The surface this antibody Fv covers on the TIGR02453 family protein from Agrococcus is mostly helical, with smaller contributions from strands and the N-terminal loop. It is rich in aspartate and glutamate, interspersed with prolines and other nonpolar side chains. All structures and effects on binding described here are computer predictions, not measurements.

Target: MPFDGFSPESFAFYADLEAHNERPWWLEHKHRYDEHVRAPFEALAEELEPVASAVKVYRPYRDVRFAHDKTPYKTRQGLFAQRAPGIGWFLNLDATGVSMGGGFFGDASFTKAYRAAVEAVAAGTELEGIVRELEAAGYELGGERVKTAPRGVDPAHPRIELLRYRFLTARRHLTPEQAGGPELLDALFDTVDDLQPLVQWAVENVAPKR

Starting design: VH: QVQLQESGPGLVKPSETLSLTCTVSGFPVSSASWHWVRQAPGKGLEWLGVINQFLDTNYNTPFTSRLTISVDTSKNQFSLKLSSVTAADTAVYYCARQKRMALAHWGQGTLVTVSS VL: EIVLTQSPDFQSVTPKEKVTITCRASQSVGHQLHWYQQKPDQSPKLLIKHGVYLVSGIPSRFSGSGSGTDFTLTINSLEAEDAATYYCQQTMKFSQTFGQGTKLEIK

Computed backbone of the complex, before any changes:
């Protein structure tokens, strides 16, 4: 079934889940998830087939075996359109709207490769240009950041702010009103185009060599 | 403002290689997906292939053995080579830029005639 | 290969009439279908992307509808300048394909 946008019910479901994150409520309301969240996300994943080697719609369950927070369900739905393992484009929906973007995220080997590339003059300067264009287009950088200089990195390095990231994404946010129609598909493909330089940079500089 | 311009020989002999270049202005050739489309006289549009910014190519099935699309970043160009041409390859050839999966920008086209 | 079949192949139309052109895909293309206008001796021009989205600068008399296998391009009040050949294109699967075209002429 083709993607026709998210309804207000998609966002209302997550607003309610935030207040009632427990198994009995979920089982009573799972039909809302299936119809207004899962089905639209699976349709959206099909629309992304031309873009990516694989598209994953994430499961709604949290692993709480060792967590302090024992709520069993995620308060957002996500998908990931993969160009390479850990590298690609994403879309997330929660009570506040839809976030979409791209980049990379992964383990410590990704962080090590990323920081080596950012320290290098050619790759690091290229990334600065990519980030500048993304920020000018209204994207916000994301990724987990250390508070100060990473260990072994010169705090005065010209690209120190990029070096503080463990992984790097760029994203933009649409409100429920902005995301509530078939126009979302246009915005998504615009985001895929805008993020291609960052995704390509990550494939070249962060992905494991074969 | 993105502008595309096809260039190359207007006449190619049968069995030879048709070679065309698309010069891109106002946008880096390394930052998008680029297509070739052709149109035989009086006929419809025929998709030939695409090269993306990762340099992956996809060619229309009948052309896979004869077609090569490539990029030259130093000249901000991408190119088409079609080997072993016949009269059936006489067409107007267009280059185009993909945006949001659609072909948003087109060159003006160049006629290539395959004739002895 | 996904075959796109347009209907009609040709139509002679009167100004101010509503005109509809259809495109049927041999299998679902979701919303990965786009419409182009080509006037004589000109390059194709993108009109509608993703089946339904009017491109900036295209007159509002043009609209698109449909998804999956059945798509329609509509011109709500035809103008003389709309005499052209119209093509649909699918971008869901490689090889990408165009429909055979629909030629509109003014009576």

Binder residues are marked HC for the heavy chain or LC for the light chain, and unmarked residues belong to the target. Numbering is sequential along each chain and follows no antibody scheme.

The first step changes HC aspartate 56 to lysine in CDR-H2, where the aspartate forms a salt bridge with the target's Arg83. Predicted affinity falls sharply against the starting design. The variant cannot be placed reliably on the target, probably because an attraction has become a repulsion between two positive charges.

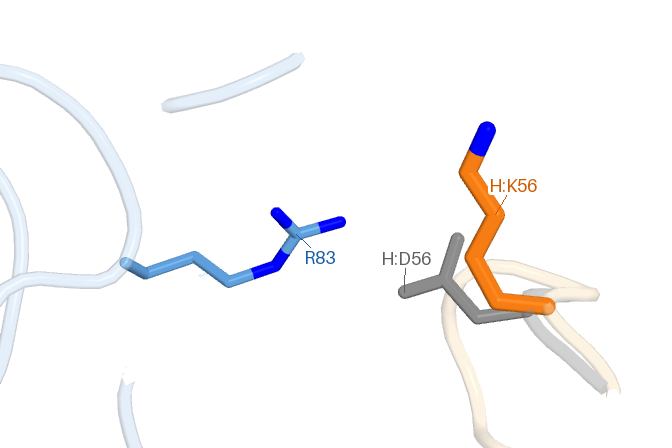
HC aspartate 56 to lysine beside Arg83, overlaid on the earlier pose, with the old side chain in gray, the new one in orange and the target residue in blue. The close-ups each come from a single predicted structure, whose polar contacts are dashed; the description keeps to bonds found in a majority of the models.

Again from the starting design, HC aspartate 56 to tyrosine replaces the partner of Arg83 with a neutral aromatic residue. The predicted effect is strongly negative, and no trustworthy pose emerges. Tyrosine brings no positive charge, so losing the salt bridge, perhaps along with adding bulk, seems enough to do the damage.

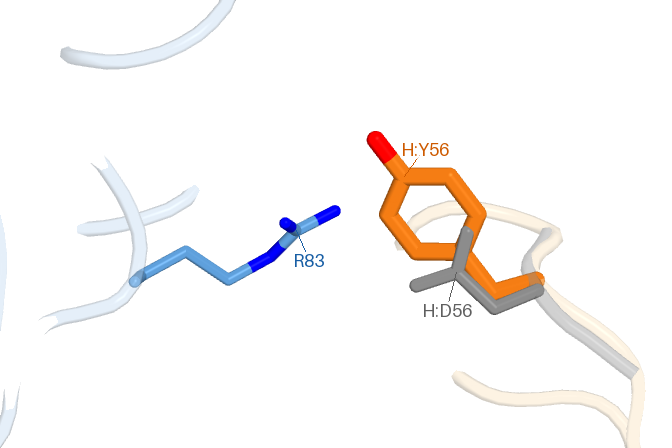
HC aspartate 56 to tyrosine, overlaid on the earlier pose, with the target's Arg83.

HC aspartate 56 to tryptophan offers Arg83 a broader ring in place of the carboxylate. Here too predicted affinity drops steeply, leaving the binding geometry uncertain. Arginine can stack on aromatic rings, but all three replacements suggest that this spot needs a small, negatively charged partner. HC Asp56 stays.

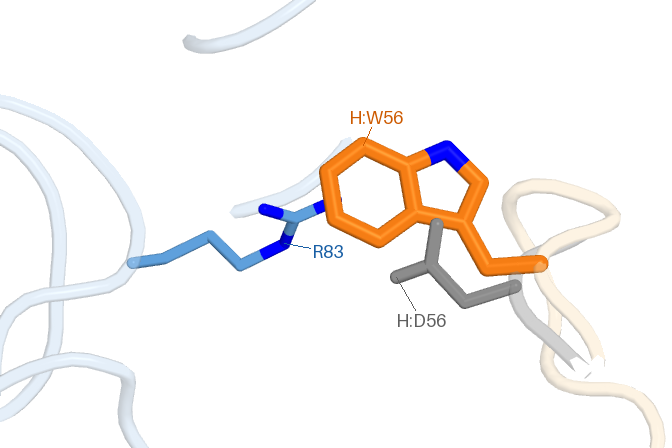
HC aspartate 56 to tryptophan near the target's Arg83, superimposed on the earlier pose.

In CDR-L3, the next change is LC lysine 93 to arginine, at a residue that pairs with the target's Glu49. Predicted affinity is essentially unchanged. Arginine makes the same salt bridge, so either cation appears to serve. Elsewhere, HC Gln53 gains a hydrogen bond to Gln196 and HC Phe54 a contact with Val203, without evident benefit. The starting design remains the best so far.

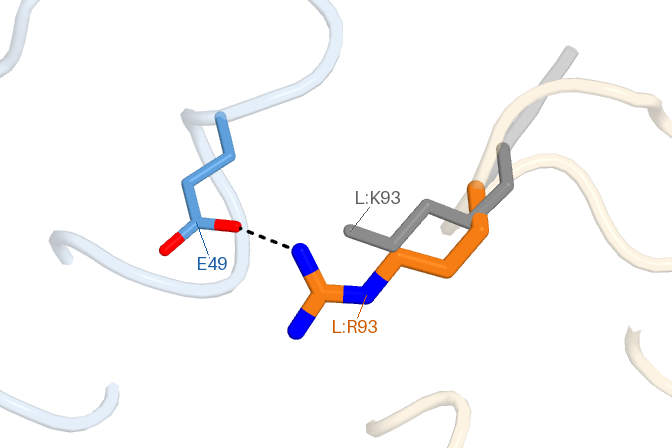
LC lysine 93 to arginine, with the target's Glu49.

HC serine 31 to arginine alters a CDR-H1 residue that only grazes the target's Gln196. The result is a large rise in predicted affinity. The arginine forms a salt bridge with Glu133 and lies against Pro197, so its length probably lets it use an acidic group beyond the reach of serine. This variant becomes the best design so far, and later steps carry HC Arg31.

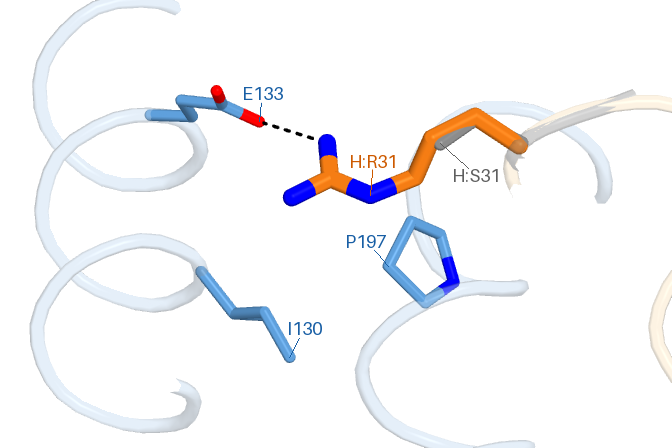
HC serine 31 to arginine, with Ile130, Glu133 and Pro197 of the target.

The following step takes HC methionine 101 to phenylalanine in CDR-H3, where the methionine rests against Pro50 and Phe189. Predicted affinity falls far below that of the best design so far, and the complex has no dependable arrangement. Both residues are hydrophobic, which points to shape: a flexible chain may fit where a rigid ring cannot. The methionine is kept.

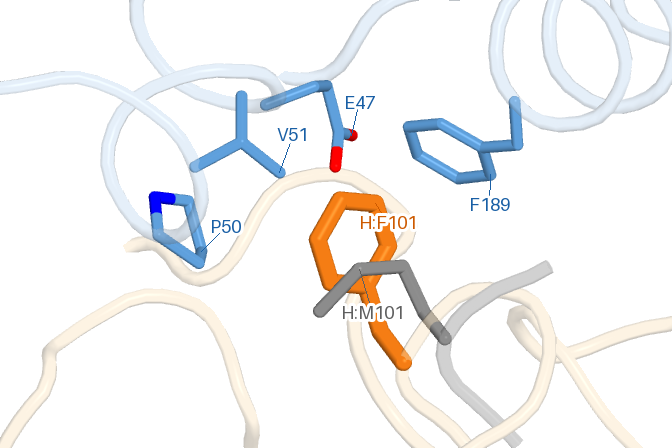
HC methionine 101 to phenylalanine, laid onto the earlier pose among the target's Glu47, Pro50, Val51 and Phe189.

LC histidine 31 to arginine is a change in CDR-L1. The histidine hydrogen-bonds to the backbone of Phe3, engages Glu47 through both side chain and backbone, and touches Leu185. The predicted effect is positive. Arginine retains the bond to Phe3, the backbone bond to Glu47 and the Leu185 contact, while adding a salt bridge with Asp4 and packing against Pro182.

The surrounding contacts also adjust. LC His50 now meets Asp186, LC Val52 meets Pro182 and LC Met92 meets Glu47. HC Arg100 loses its packing against Asp186, and LC Tyr53 loses its hydrogen bonds to the backbone of Pro182 and Glu183. The new charge pair plausibly tips the balance, and LC Arg31 is carried forward.

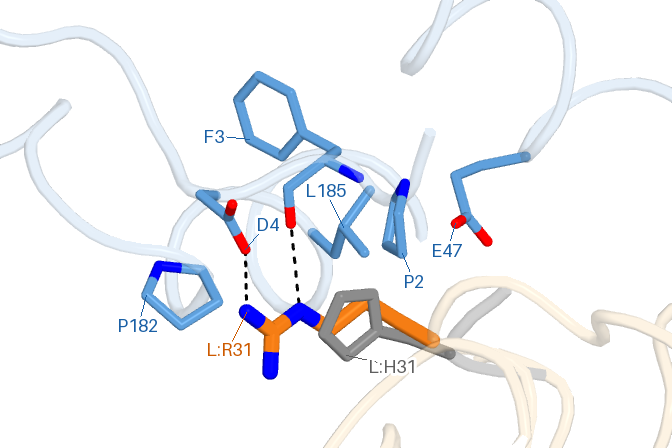
LC histidine 31 to arginine, with the target's Pro2, Phe3, Asp4, Glu47, Pro182 and Leu185.

Back in CDR-H2, HC phenylalanine 54 to tyrosine adds a hydroxyl to a ring that sits among Arg83, Trp89, Val199 and Gln200. Predicted affinity falls. The tyrosine still touches Arg83 and Gln200 but no longer Trp89 or Val199, suggesting that the polar group keeps the ring out of the most hydrophobic part of the site. HC Phe54 is retained.

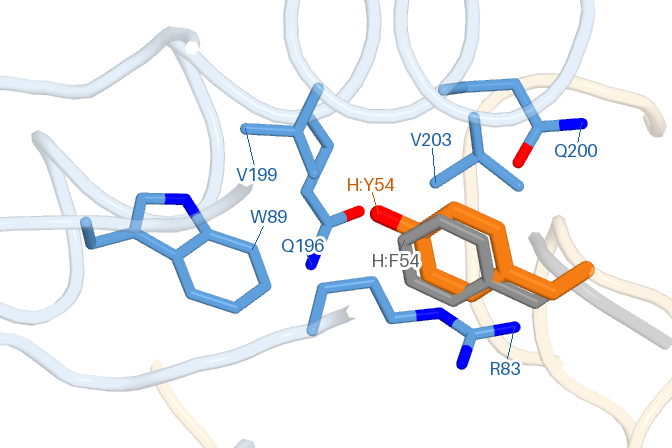
HC phenylalanine 54 to tyrosine, with Arg83, Trp89, Gln196, Val199, Gln200 and Val203 of the target.

LC lysine 49 to glutamine removes the charge from a framework residue that forms a salt bridge with Asp186. The predicted effect is about neutral. Glutamine hydrogen-bonds to the same aspartate, while the contacts of LC His50 with Asp186 and LC Val52 with Pro182 lapse. A neutral donor may suffice because HC Arg100 also supplies Asp186 with a counter-charge. The change is not adopted.

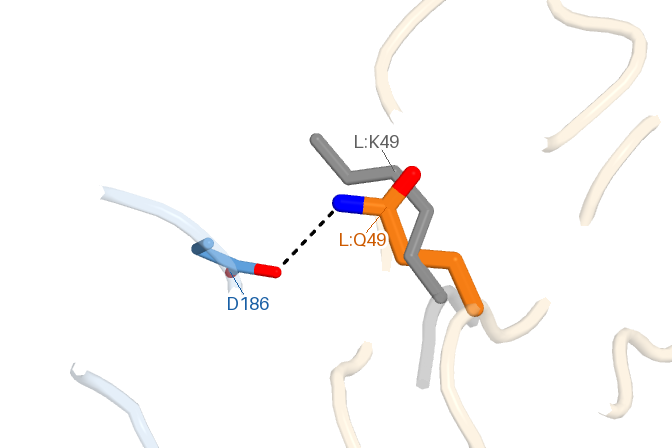
LC lysine 49 to glutamine beside the target's Asp186.

With LC methionine 92 to valine, a short, branched side chain replaces one that extends from CDR-L3 across Glu46, Glu47 and Pro50. There is a large fall in predicted affinity, and the variant finds no convincing placement. Valine is probably too short to cover that stretch of helix, so the methionine stays.

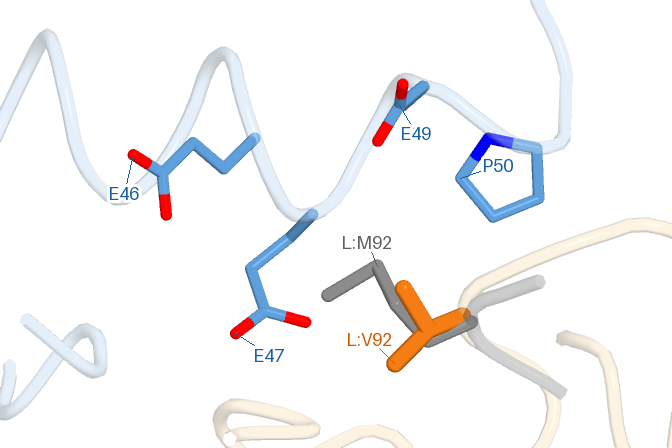
LC methionine 92 to valine, overlaid on the earlier pose, with the target's Glu46, Glu47, Glu49 and Pro50.

Next comes LC arginine 31 to valine, at the residue that bonds with Phe3, Asp4 and Glu47 and leans on Pro182 and Leu185. The predicted effect is heavily negative, with no reliable pose from which to read contacts. Valine lacks the reach and the side-chain hydrogen bonding that both histidine and arginine offer, which likely explains the loss. LC Arg31 remains in place.

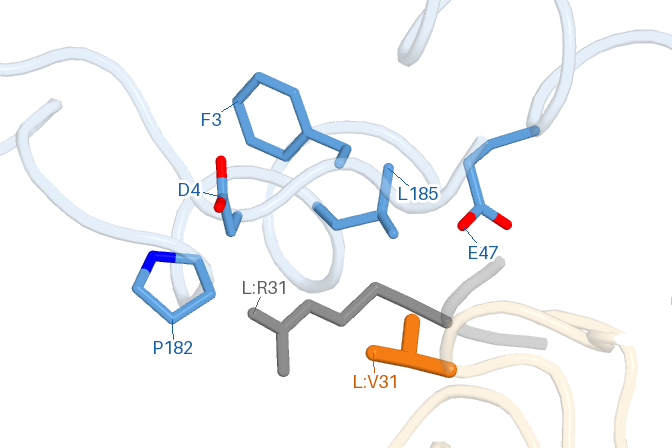
LC arginine 31 to valine, with the target's Phe3, Asp4, Glu47, Pro182 and Leu185.

LC methionine 92 to tryptophan puts a large aromatic group at the position facing Glu46, Glu47 and Pro50. Predicted affinity falls a long way. The binder shifts on the target, and the tryptophan finds no consistent partner. HC Phe54 also parts from Val199, LC His50 from Asp186 and LC Val52 from Pro182. Taken with the valine result, this suggests that the site needs a side chain both long and slender, and LC Met92 is kept again.

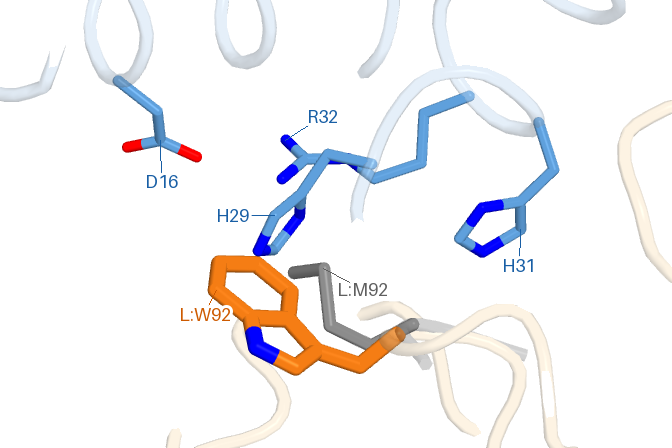
LC methionine 92 to tryptophan, with the old binder laid onto the new pose and the target's Asp16, His29, His31 and Arg32 drawn.

In CDR-L2, LC tyrosine 53 to leucine replaces a ring that, in the best design so far, touches only Asp186. Predicted affinity rises. Leucine settles against Pro182 and Glu183, and HC Arg100 recovers its packing against Asp186, although LC Arg31 loses touch with Pro182 and LC His50 with Asp186. With the tyrosine's hydrogen bonds already gone, a compact aliphatic group may simply fit this patch better. LC Leu53 joins the best design so far.

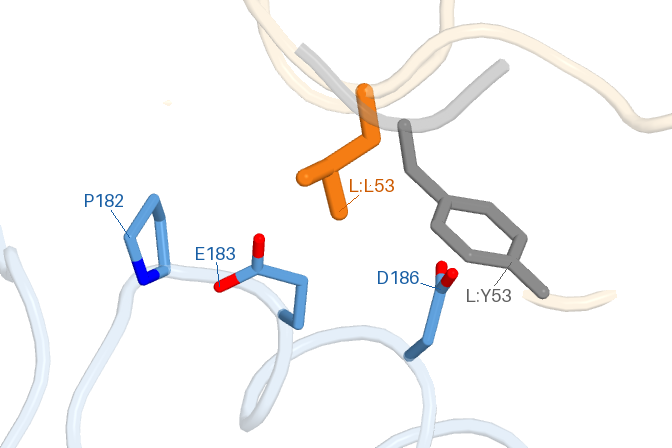
LC tyrosine 53 to leucine, with Pro182, Glu183 and Asp186 of the target.

HC glutamine 53 to proline changes a CDR-H2 residue that both hydrogen-bonds to Gln196 and lies against it. Predicted affinity holds roughly level. Proline keeps the packing and gives up that hydrogen bond, while its backbone bonds to Gln200, which may amount to an even trade. The glutamine stays.

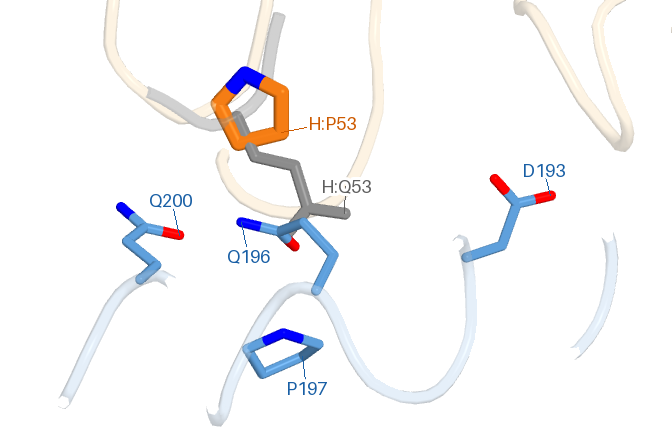
HC glutamine 53 to proline, with the target's Asp193, Gln196, Pro197 and Gln200.

The best design overall combines HC serine 31 to arginine, LC histidine 31 to arginine and LC tyrosine 53 to leucine. Its predicted affinity is far above that of the starting design, and its interface is modelled with confidence.

Final design: VH: QVQLQESGPGLVKPSETLSLTCTVSGFPVSRASWHWVRQAPGKGLEWLGVINQFLDTNYNTPFTSRLTISVDTSKNQFSLKLSSVTAADTAVYYCARQKRMALAHWGQGTLVTVSS VL: EIVLTQSPDFQSVTPKEKVTITCRASQSVGRQLHWYQQKPDQSPKLLIKHGVLLVSGIPSRFSGSGSGTDFTLTINSLEAEDAATYYCQQTMKFSQTFGQGTKLEIK

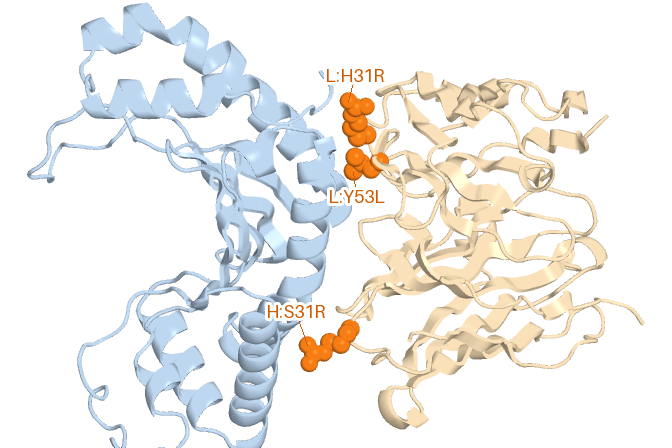
The whole final complex, with the target in pale blue, the binder in pale orange and the side chains that differ from the start as orange spheres.

Against this target, the predictions favor long, positively charged side chains that reach its acidic groups, notably HC Arg31 for Glu133 and LC Arg31 for Asp4. HC Arg100 pairs with Asp186 and Asp190 in the model, though no step tests it. Charge has to be matched locally, because Arg83 calls for the opposite sign, supplied by HC Asp56.

At the nonpolar contacts, the predictions favor a close fit over added size: flexible methionines at HC 101 and LC 92 around Pro50, phenylalanine at HC 54 against Trp89 and Val199, and leucine at LC 53 against Pro182. There is more latitude at LC 93, LC 49 and HC 53, where arginine, glutamine and proline respectively leave predicted affinity about the same. The choices to avoid are a positive or aromatic residue at HC 56, a ring hydroxyl at HC 54, a bulky ring in place of either methionine, and a short, branched side chain at LC 31 or LC 92.